Side-chain changes in a minibinder against a Meridianimarinicoccus methyltransferase

The target was a methyltransferase family protein from Meridianimarinicoccus roseus, and the sequence used may represent only one domain of it.

Target sequence: MNTISAAAPGKPVDSQYHVNIRHDVLHLVDKNPGRVLDVGGGAGATAAYLKAEHGASYAAVADAVALPPIPEIDLYRIGDLEDEAMWASISEDAGPFDTILCLDVLEHLVDPWQAVRRCCDLLSPGGTLIVSVPNARYHKLTFPLFFKGRFTLQDSGILDRTHLRWFVRETAIDLVSQPGLDLESFEGGWYLNRARGIEKLAKAGIAPGFLFLNYFAKCRKVAAAG

The starting design was a helical minibinder of 85 residues: MSVYEFFKNMFLKMGKYLKENEDPDNEEALEIIFELVIDYYMEDGKSKEEIIELIKEIVKIAGKDYEKYEKMIDEHFEEYKRRNQ

Co-folded model of the target and the binder:
Amino acid sequence: MNTISAAAPGKPVDSQYHVNIRHDVLHLVDKNPGRVLDVGGGAGATAAYLKAEHGASYAAVADAVALPPIPEIDLYRIGDLEDEAMWASISEDAGPFDTILCLDVLEHLVDPWQAVRRCCDLLSPGGTLIVSVPNARYHKLTFPLFFKGRFTLQDSGILDRTHLRWFVRETAIDLVSQPGLDLESFEGGWYLNRARGIEKLAKAGIAPGFLFLNYFAKCRKVAAAG
Amino acid sequence: MSVYEFFKNMFLKMGKYLKENEDPDNEEALEIIFELVIDYYMEDGKSKEEIIELIKEIVKIAGKDYEKYEKMIDEHFEEYKRRNQ
């Protein structure tokens, strides 16, 4: 699995970790993110940013690939995200968490639904899970497919050859609709340098989600029913 | 009811919306529209000349002058060609 926080499609990866920060999801993070787990976070640039600049008290990263560490990260757990023992060790050593990030990782898993459930188990009551998955309806996938019959797998982006699961709006919502989680917000995602234009076109009521690169879901772990 | 006509109507509606809701964000929105139009029509097999005629129509509906965007539009065509070598 390759989750090294690659730049937007077609851009070279910068050598500094600050360029790998997922600024596109920061507006979803609670003002006080507490203890943070970044699932599939690579070196942990986003979790490190949350600790350094956003008030997080603890930052952990779980990933299949070991990368040069970032000082702000308190714990790295390297292993197979499909392996129950890895999740148990995270729980024992660092859990629970107030914020869990699953950004562009779940599409690489055989069982992303179970991964979401495991994230829910690791959350404190009232904690949040933030998910990002690619949008299979994005026009750079759907137009070549529909008109030319082209579905050319690549080394990155929406057609990354390592993607095992594909999502559109409805199935992304289904993915995060697991017991114990309430969907608090759901939105389409875009490149930050085009956010105002995309937002404007979305307000124009452009039918279907051809414009979104991905979907973001913010879920809240329910308190025990009263 | 052709797929071509469906997308043409969609792009024209985008242009009309921008005219009716003018603000600085329109410039970024127009750039996105040009990319979508070029991607769609090139995939549909239209010539550059045919695509430019539709872009001119969209730009006019949006209350703008095509000449302002000509260089940007040409750059999007070159980007499309590089992606699909």
């Amino acid at each position: 699995m390759n989750t090294i926080s690659a730049a937007a499609p077609g851009k070279p990866v910068d050598s500094q970790y600050h360029v790998n920060i997922r600024h596109d999801v920061l507006h979803l993070v609670d003002k006080n993110p507490g203890r943070v787990l970044d699932v599939g976070g690579g070196a942990g640039a986003t979790a490190a940013y949350l600790k350094a600049e956003h008030g997080a008290s603890y930052a952990a990263v779980a990933d299949a690939v070991a990368l040069p560490p970032i000082p702000e990260i308190d714990l790295y757990r390297i292993g197979d995200l499909e392996d129950e023992a890895m999740w148990a060790s995270i729980s024992e050593d660092a859990g629970p968490f107030d914020t869990i990030l699953c950004l562009d990782v779940l599409e690489h898993l055989v069982d992303p639904w179970q991964a979401v459930r495991r994230c829910c188990d690791l959350l404190s009551p009232g904690g949040t899970l933030i998910v990002s998955v690619p949008n299979a309806r994005y026009h750079k996938l759907t137009f070549p497919l529909f008109f030319k019959g082209r579905f050319t797998l690549q080394d990155s982006g929406i057609l990354d050859r390592t993607h095992l699961r594909w999502f559109v709006r409805e199935t992304a919502i289904d993915l995060v609709s697991q017991p114990g989680l309430d969907l608090e917000s759901f939105e389409g995602g875009w490149y930050l340098n085009r956010a105002r234009g995309i937002e404007k076109l979305a307000k124009a009521g452009i039918a279907p989600g051809f414009l979104f690169l991905n979907y973001f879901a913010k879920c809240r772990k329910v308190a025990a029913a009263g | 009811m052709s797929v071509y006509e469906f997308f043409k109507n969609m792009f024209l509606k985008m242009g009309k919306y921008l005219k009716e809701n003018e603000d600085p964000d329109n410039e970024e929105a127009l750039e996105i529209i040009f990319e979508l139009v070029i991607d769609y029509y090139m995939e549909d097999g239209k010539s550059k000349e045919e695509i430019i005629e539709l872009i001119k129509e969209i730009v006019k509906i949006a209350g703008k002058d095509y000449e302002k965007y000509e260089k940007m539009i040409d750059e999007h065509f070159e980007e499309y060609k590089r992606r699909n070598q």

The site was a largely helical surface formed by two stretches of the target. One ran from Tyr138 to Arg150 and included Lys140, Phe143 and Phe147. The other ran from Asn193 to Leu211 and mixed the basic residues Arg194, Arg196 and Lys200 with nonpolar ones such as Leu201 and Ile206. The binder faced this surface mainly with its first two helices and the loop between them.

All structures and effects on binding described here were computed, and none was measured in an experiment. Each candidate was built from, and compared with, the best design up to that point, called the reference. The starting design was the first reference.

1. Changing Pro24 to Glu, at the start of the binder's second helix, was predicted to be neutral. Neither side chain made lasting contact with the target, so the added negative charge had no partner. Binder Met10 picked up a contact with target Ala207, but this brought no evident benefit. The reference kept its proline.

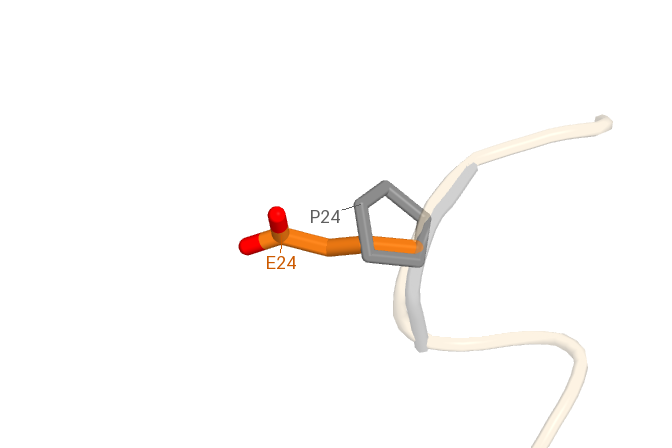
Pro24 to Glu, with no target residue near enough to draw; in the close-ups, the old side chain is gray, the new one orange and target residues blue. Here and below, any dashes link polar atoms that lie close in one sampled model; the description keeps to bonds found in a majority of the models.

2. Lys71 to Asp, in the binder's fourth helix, was predicted to improve binding. Position 71 did not engage the target with either residue. Elsewhere, binder Met10 gained a contact with target Ala207, and binder Asn84 formed a hydrogen bond to target Arg150. The Met10 contact had also appeared in the neutral first candidate, making it an unlikely explanation alone. A more negative binder may have suited this lysine- and arginine-rich site, though no direct contact showed that. This candidate became the reference.

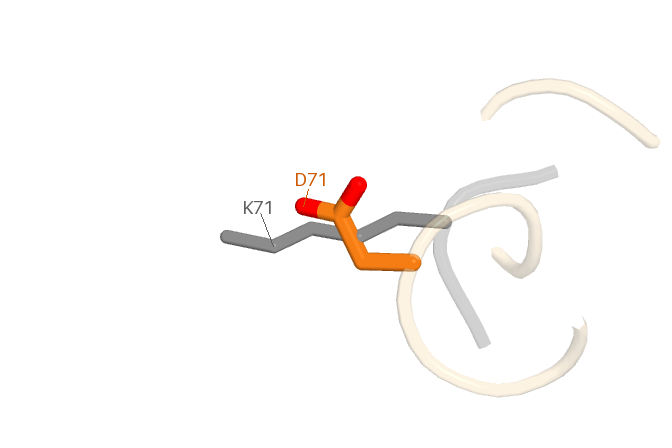
Lys71 to Asp, with no target residue close enough to appear.

3. The next candidate combined Glu28 to Asp with Leu36 to Met, both in the second helix, and the pair was predicted to be deleterious. Glu28 had lain against target Arg194 and Gly197 and made hydrogen bonds to the backbone of Arg194, Arg196 and Gly197. Aspartate, one carbon shorter, retained only the bond to Gly197. Met36 met the same target residues as the leucine, His139 and Leu211. Binder Leu18, Ala29 and Ile32 lost contacts around target Gly197 to Leu201, while the first helix gained some with the target's phenylalanines. The shorter reach at position 28 was a plausible cause, but neither change was tested alone, and neither was kept.

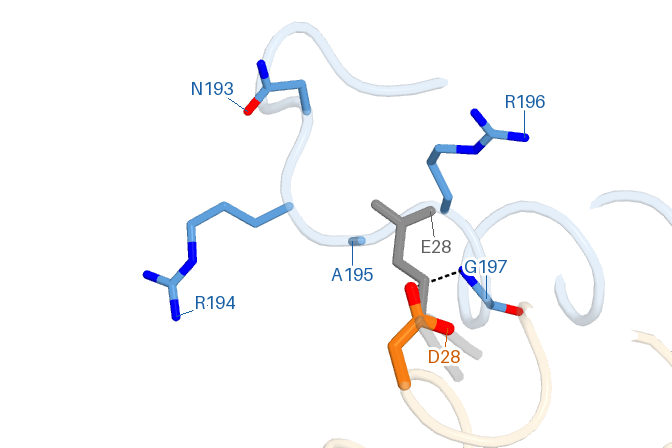
Glu28 to Asp beside target Asn193, Arg194, Ala195, Arg196 and Gly197.

4. Replacing Glu43 with Asn, near the end of the second helix, was predicted to be beneficial. The glutamate had touched target Phe143, Pro144 and Phe147, with a salt bridge to Arg150 and a backbone-mediated hydrogen bond to Lys148. Asparagine kept the nonpolar contacts and gave up the polar ones, and binder Asn84 also lost its bond to Arg150. In exchange, binder Leu36 and Asp39 settled against target Phe143, and Glu35 against Lys140. A smaller, uncharged residue may have let the helix sit better on this aromatic patch. Asn43 was carried forward.

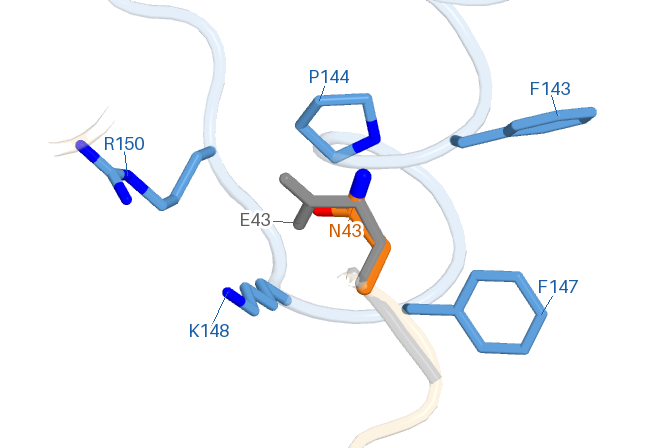
Glu43 to Asn with target Phe143, Pro144, Phe147, Lys148 and Arg150.

5. Met10 to Leu in the first helix and Met42 to Arg in the second were together predicted to impair binding severely. Met10 had reached target Ile206 and Ala207, whereas the shorter, branched leucine had no stable partner. Position 42 only grazed target Lys148 in either form, although arginine placed a positive charge near that lysine. Binder Leu36 and Asn43 also came away from target Phe143, and Asp44 from Phe147. Lost nonpolar contact, unfavorable charge or both could have been responsible. Both methionines stayed.

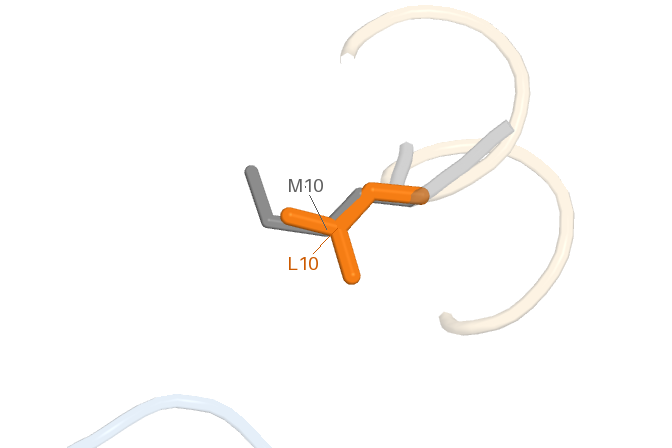
Met10 to Leu, with the old binder overlaid on the new pose and no target residue near enough to draw.

6. With Phe6 to Lys, in the first helix, the prediction was for impaired binding. Neither residue had a persistent contact with the target, but the neighboring binder Phe7 lost its contact with target Phe143. Phe6 may have helped to position that neighbor, or the added positive charge may have been unwelcome near a basic surface. The change was discarded.

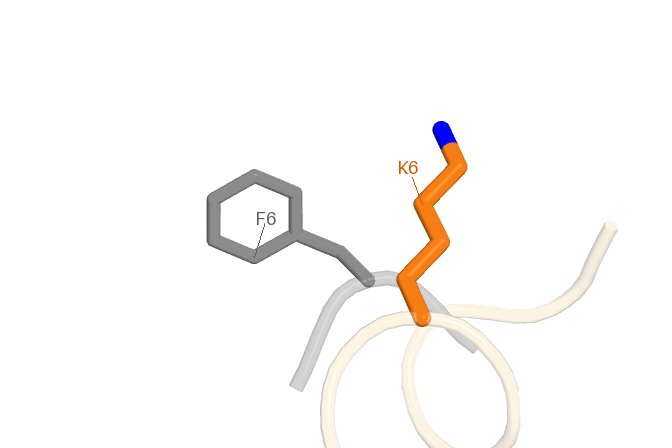
Phe6 to Lys, with no target residue within drawing distance.

7. Glu31 to Asp and Asp44 to Ser, both in the second helix, were jointly predicted to improve binding. Glu31 had only brushed target Arg194, while Asp31 formed a salt bridge with it, so the shorter side chain apparently placed its carboxylate better. Ser44 lay against target Phe147 as the aspartate had, but without holding a charge next to the ring. The salt bridge was the more visible difference, though the gain could not be assigned to either change alone. Both entered the reference.

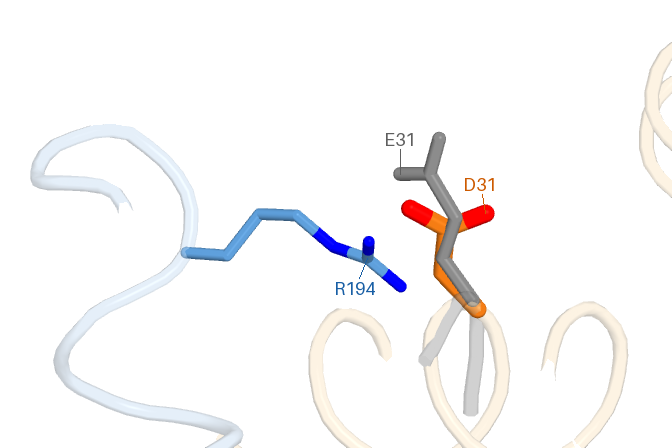
Glu31 to Asp next to target Arg194.

8. Ser44 to Tyr was predicted to be deleterious. Tyrosine might have been expected to suit target Phe147, and it did touch that ring, but so had serine. It found no additional partner, and binder Tyr80, in the fourth helix, lost its hydrogen bond to target Lys148. The extra bulk may have disturbed this edge of the interface. Ser44 was retained.

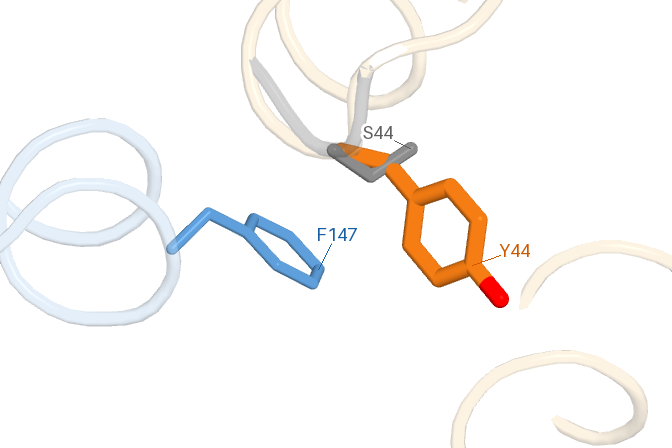
Ser44 to Tyr alongside target Phe147.

9. A candidate carrying Asp25 to Glu and Tyr40 to Thr, both in the second helix, was predicted to be strongly deleterious. Glu25 still touched target Arg196 but no longer formed the salt bridge that aspartate had made. Tyr40 had spanned target Phe143 and Phe147, whereas the small threonine reached only Phe143. Binder Glu35 also lay less closely against target Lys140, and new contacts from binder Lys13 and Met14 did not compensate. Each change removed an interaction, so their shares of the loss remained unclear. Neither was adopted.

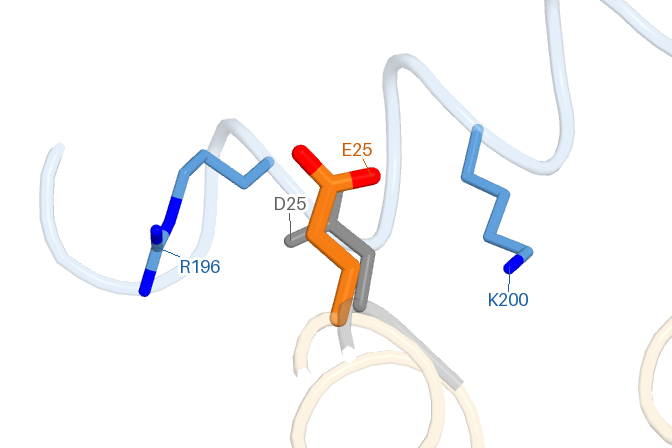
Asp25 to Glu with target Arg196 and Lys200.

10. Tyr17 to Phe and Leu18 to Ile in the first helix, together with Tyr40 to Val in the second, were predicted to impair binding greatly. Phe17 preserved the tyrosine's contacts with target Lys200 and Ala204. Ile18, branched closer to the backbone than leucine, was left with only a glancing contact with Lys200. Val40 still met target Phe143 and Phe147, though valine offers much less surface than an aromatic ring. The contacts changed little for so large an effect. Both candidates that shrank Tyr40 fared very poorly, which suggested a need for its ring, but both carried other changes. The reference stood.

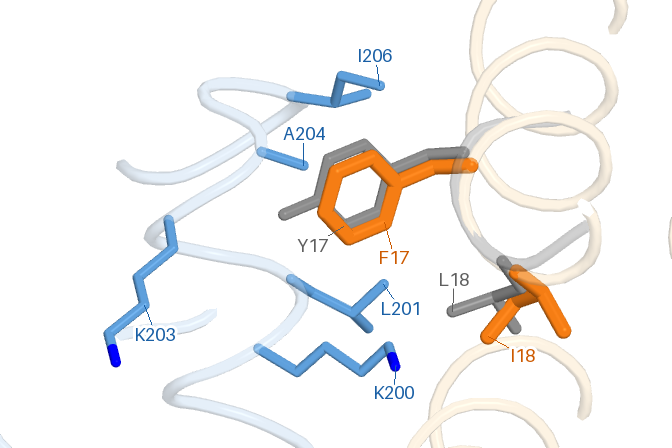
Tyr17 to Phe and Leu18 to Ile, shown with target Lys200, Leu201, Lys203, Ala204 and Ile206.

11. Exchanging Arg83 for His, in the fourth helix, was predicted to impair binding. The arginine had rested against target Lys140 despite their like charges, and histidine hardly reached it. Removing the apparent repulsion therefore did not help, perhaps because the contact made by the long arginine side chain was worth more than its charge cost. Arg83 remained.

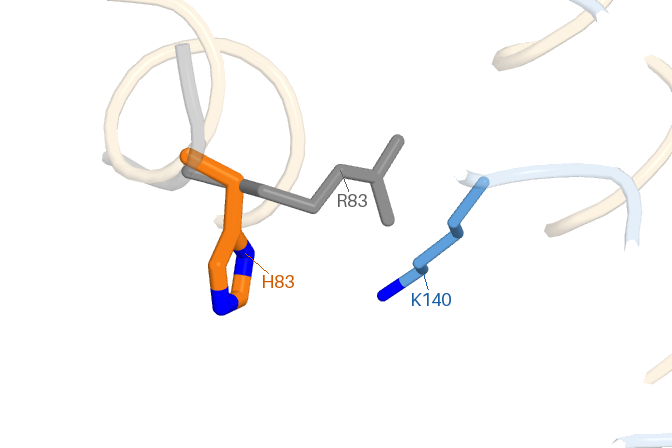
Arg83 to His near target Lys140.

12. Ile32 to Tyr, paired with Ser44 to Ala, was predicted to be deleterious. Ile32, in the middle of the second helix, had nestled among target Arg194, Gly197, Ile198 and Leu201. Tyrosine kept Arg194 and Ile198 but left Gly197 and Leu201, extending instead to Trp190 and Leu211, with hydrogen bonds to His139 and the Leu211 backbone. Ala44 touched target Phe147 just as serine had. The new contacts thus did not add up to a better design. The ring may have fitted this spot less well than a compact side chain, although a cost from Ala44 could not be excluded. Both changes were dropped.

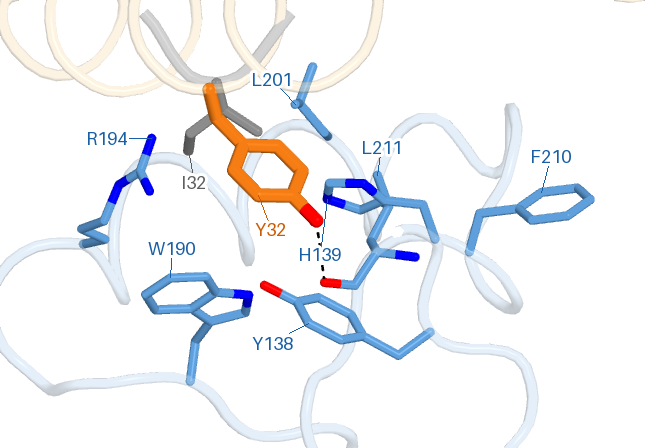
Ile32 to Tyr among target Tyr138, His139, Trp190, Arg194, Leu201, Phe210 and Leu211.

13. The combination of Met14 to Tyr in the first helix with Ile32 to Val and Glu35 to Asp in the second was predicted to be beneficial. Met14 had touched target Ile206, while Tyr14 lay across Leu201 and Ala204. Val32 kept all of the isoleucine's partners with a smaller side chain. Asp35 preserved the salt bridges to target Lys140 and Arg194, but now lay against Arg194 instead of His139 and Lys140. Binder Asp39 gained contact with Lys140, and Met10 lost Ala207. A larger residue on one helix and smaller ones on the other may have made a closer fit, but no change was isolated. The reference took on all three.

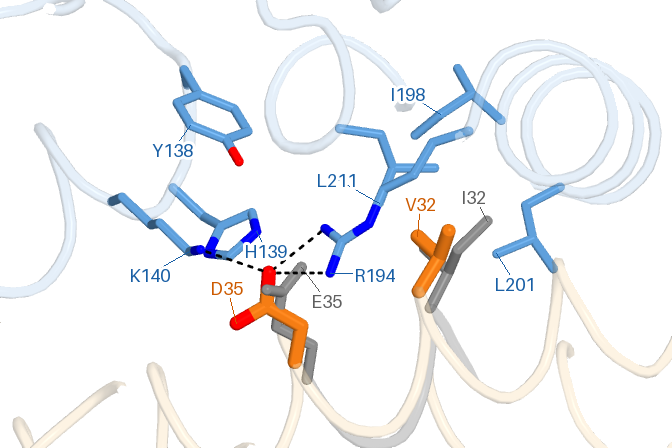
Ile32 to Val and Glu35 to Asp with target Tyr138, His139, Lys140, Arg194, Ile198, Leu201 and Leu211.

14. For Leu18 to Ala, a large loss of binding was predicted. Leucine had rested against target Lys200, whose long carbon chain can serve as a nonpolar surface, and alanine fell short of it. The binder shifted position. Its Tyr17 and Asn21 also lost hold of Lys200, and Phe7 left target Phe210, while Val3 and Phe6 moved onto the target's other phenylalanines. Leu18 appeared to support the whole arrangement around Lys200, consistent with the weakened contact in the earlier Ile18 candidate. The leucine was kept.

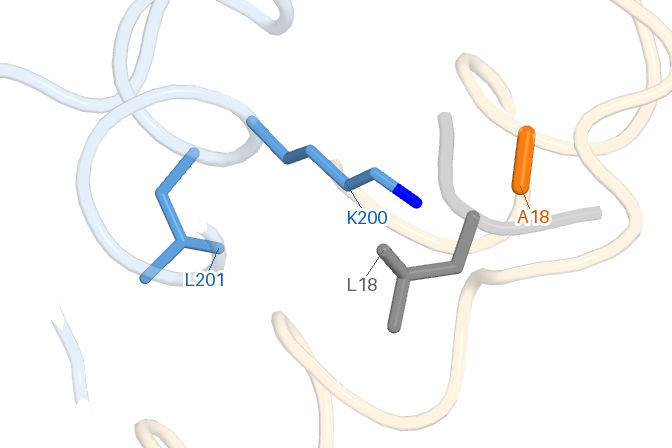
Leu18 to Ala beside target Lys200 and Leu201.

15. Asn26 to Leu, early in the second helix, was predicted to be highly deleterious. Asparagine had made a hydrogen bond to target Lys200, which a leucine side chain cannot do, and Leu26 found no other partner. The binder again shifted, with Tyr17 and Leu18 leaving Lys200, Phe7 leaving Phe210, and Val3 and Phe6 making the same new contacts as in the previous candidate. Such similar responses to different changes suggested that the residues around Lys200 worked together as an anchor. Asn26 stayed.

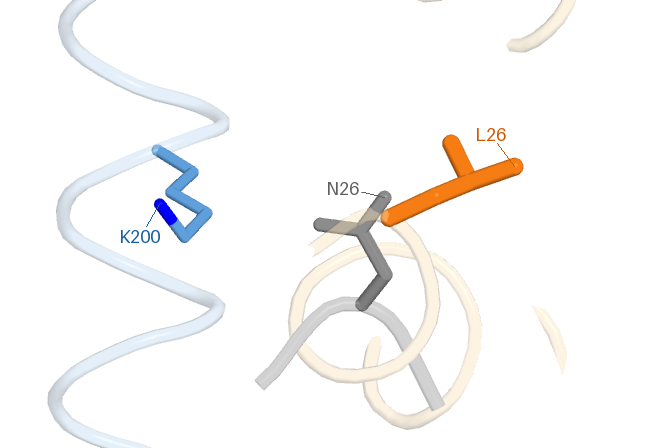
Asn26 to Leu next to target Lys200.

The best design overall was candidate 13, which carried Met14 to Tyr, Glu31 to Asp, Ile32 to Val, Glu35 to Asp, Glu43 to Asn, Asp44 to Ser and Lys71 to Asp. It was predicted to bind far better than the starting design, and its interface was modelled with confidence.

Final sequence: MSVYEFFKNMFLKYGKYLKENEDPDNEEALDVIFDLVIDYYMNSGKSKEEIIELIKEIVKIAGKDYEKYEDMIDEHFEEYKRRNQ

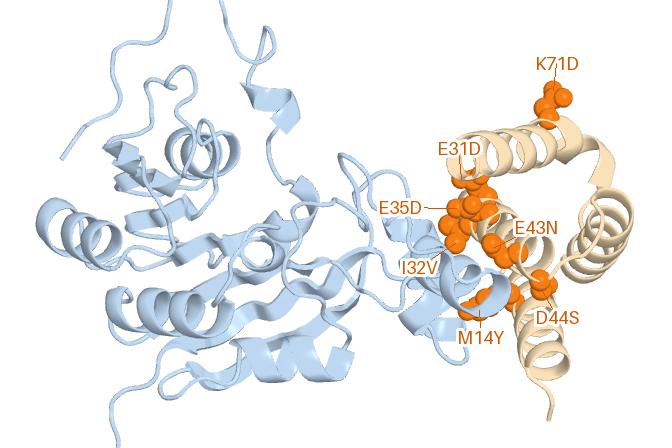
The whole final complex, with the target in pale blue, the binder in pale orange and the side chains that differ from the start as orange spheres.

The predictions favored, most clearly, a binder that surrounded target Lys200 with both nonpolar and polar partners. Binder Tyr17 and Leu18 lay along it, Asn26 and the Asn21 backbone made hydrogen bonds to it, and Asp23 supplied a salt bridge. Shrinking Leu18 to alanine or making Asn26 nonpolar was enough to displace the modelled binder.

For the target's other basic residues, the favored designs offered acids of the appropriate length: Asp25 for Arg196, Asp31 for Arg194, and Asp35 for Arg194 and Lys140. At position 28 they kept the longer glutamate, which reached the backbone of Arg196 and Gly197. On the nonpolar surfaces, they placed Met10 on target Ile206, Tyr14 on Leu201 and Ala204, a compact Val32 by Gly197 and Ile198, and Leu36 by His139 and Leu211. Target Phe143 and Phe147 were covered by binder Phe7 and Tyr40, with the small, uncharged Asn43 and Ser44 alongside. Many of these preferences came from combined changes and were less certain individually.

The predictions argued against tyrosine at position 44, lysine in place of Phe6 and histidine in place of Arg83. More tentatively, they also disfavored a bulky ring at position 32, a small residue at position 40 and added positive charge facing this already basic site.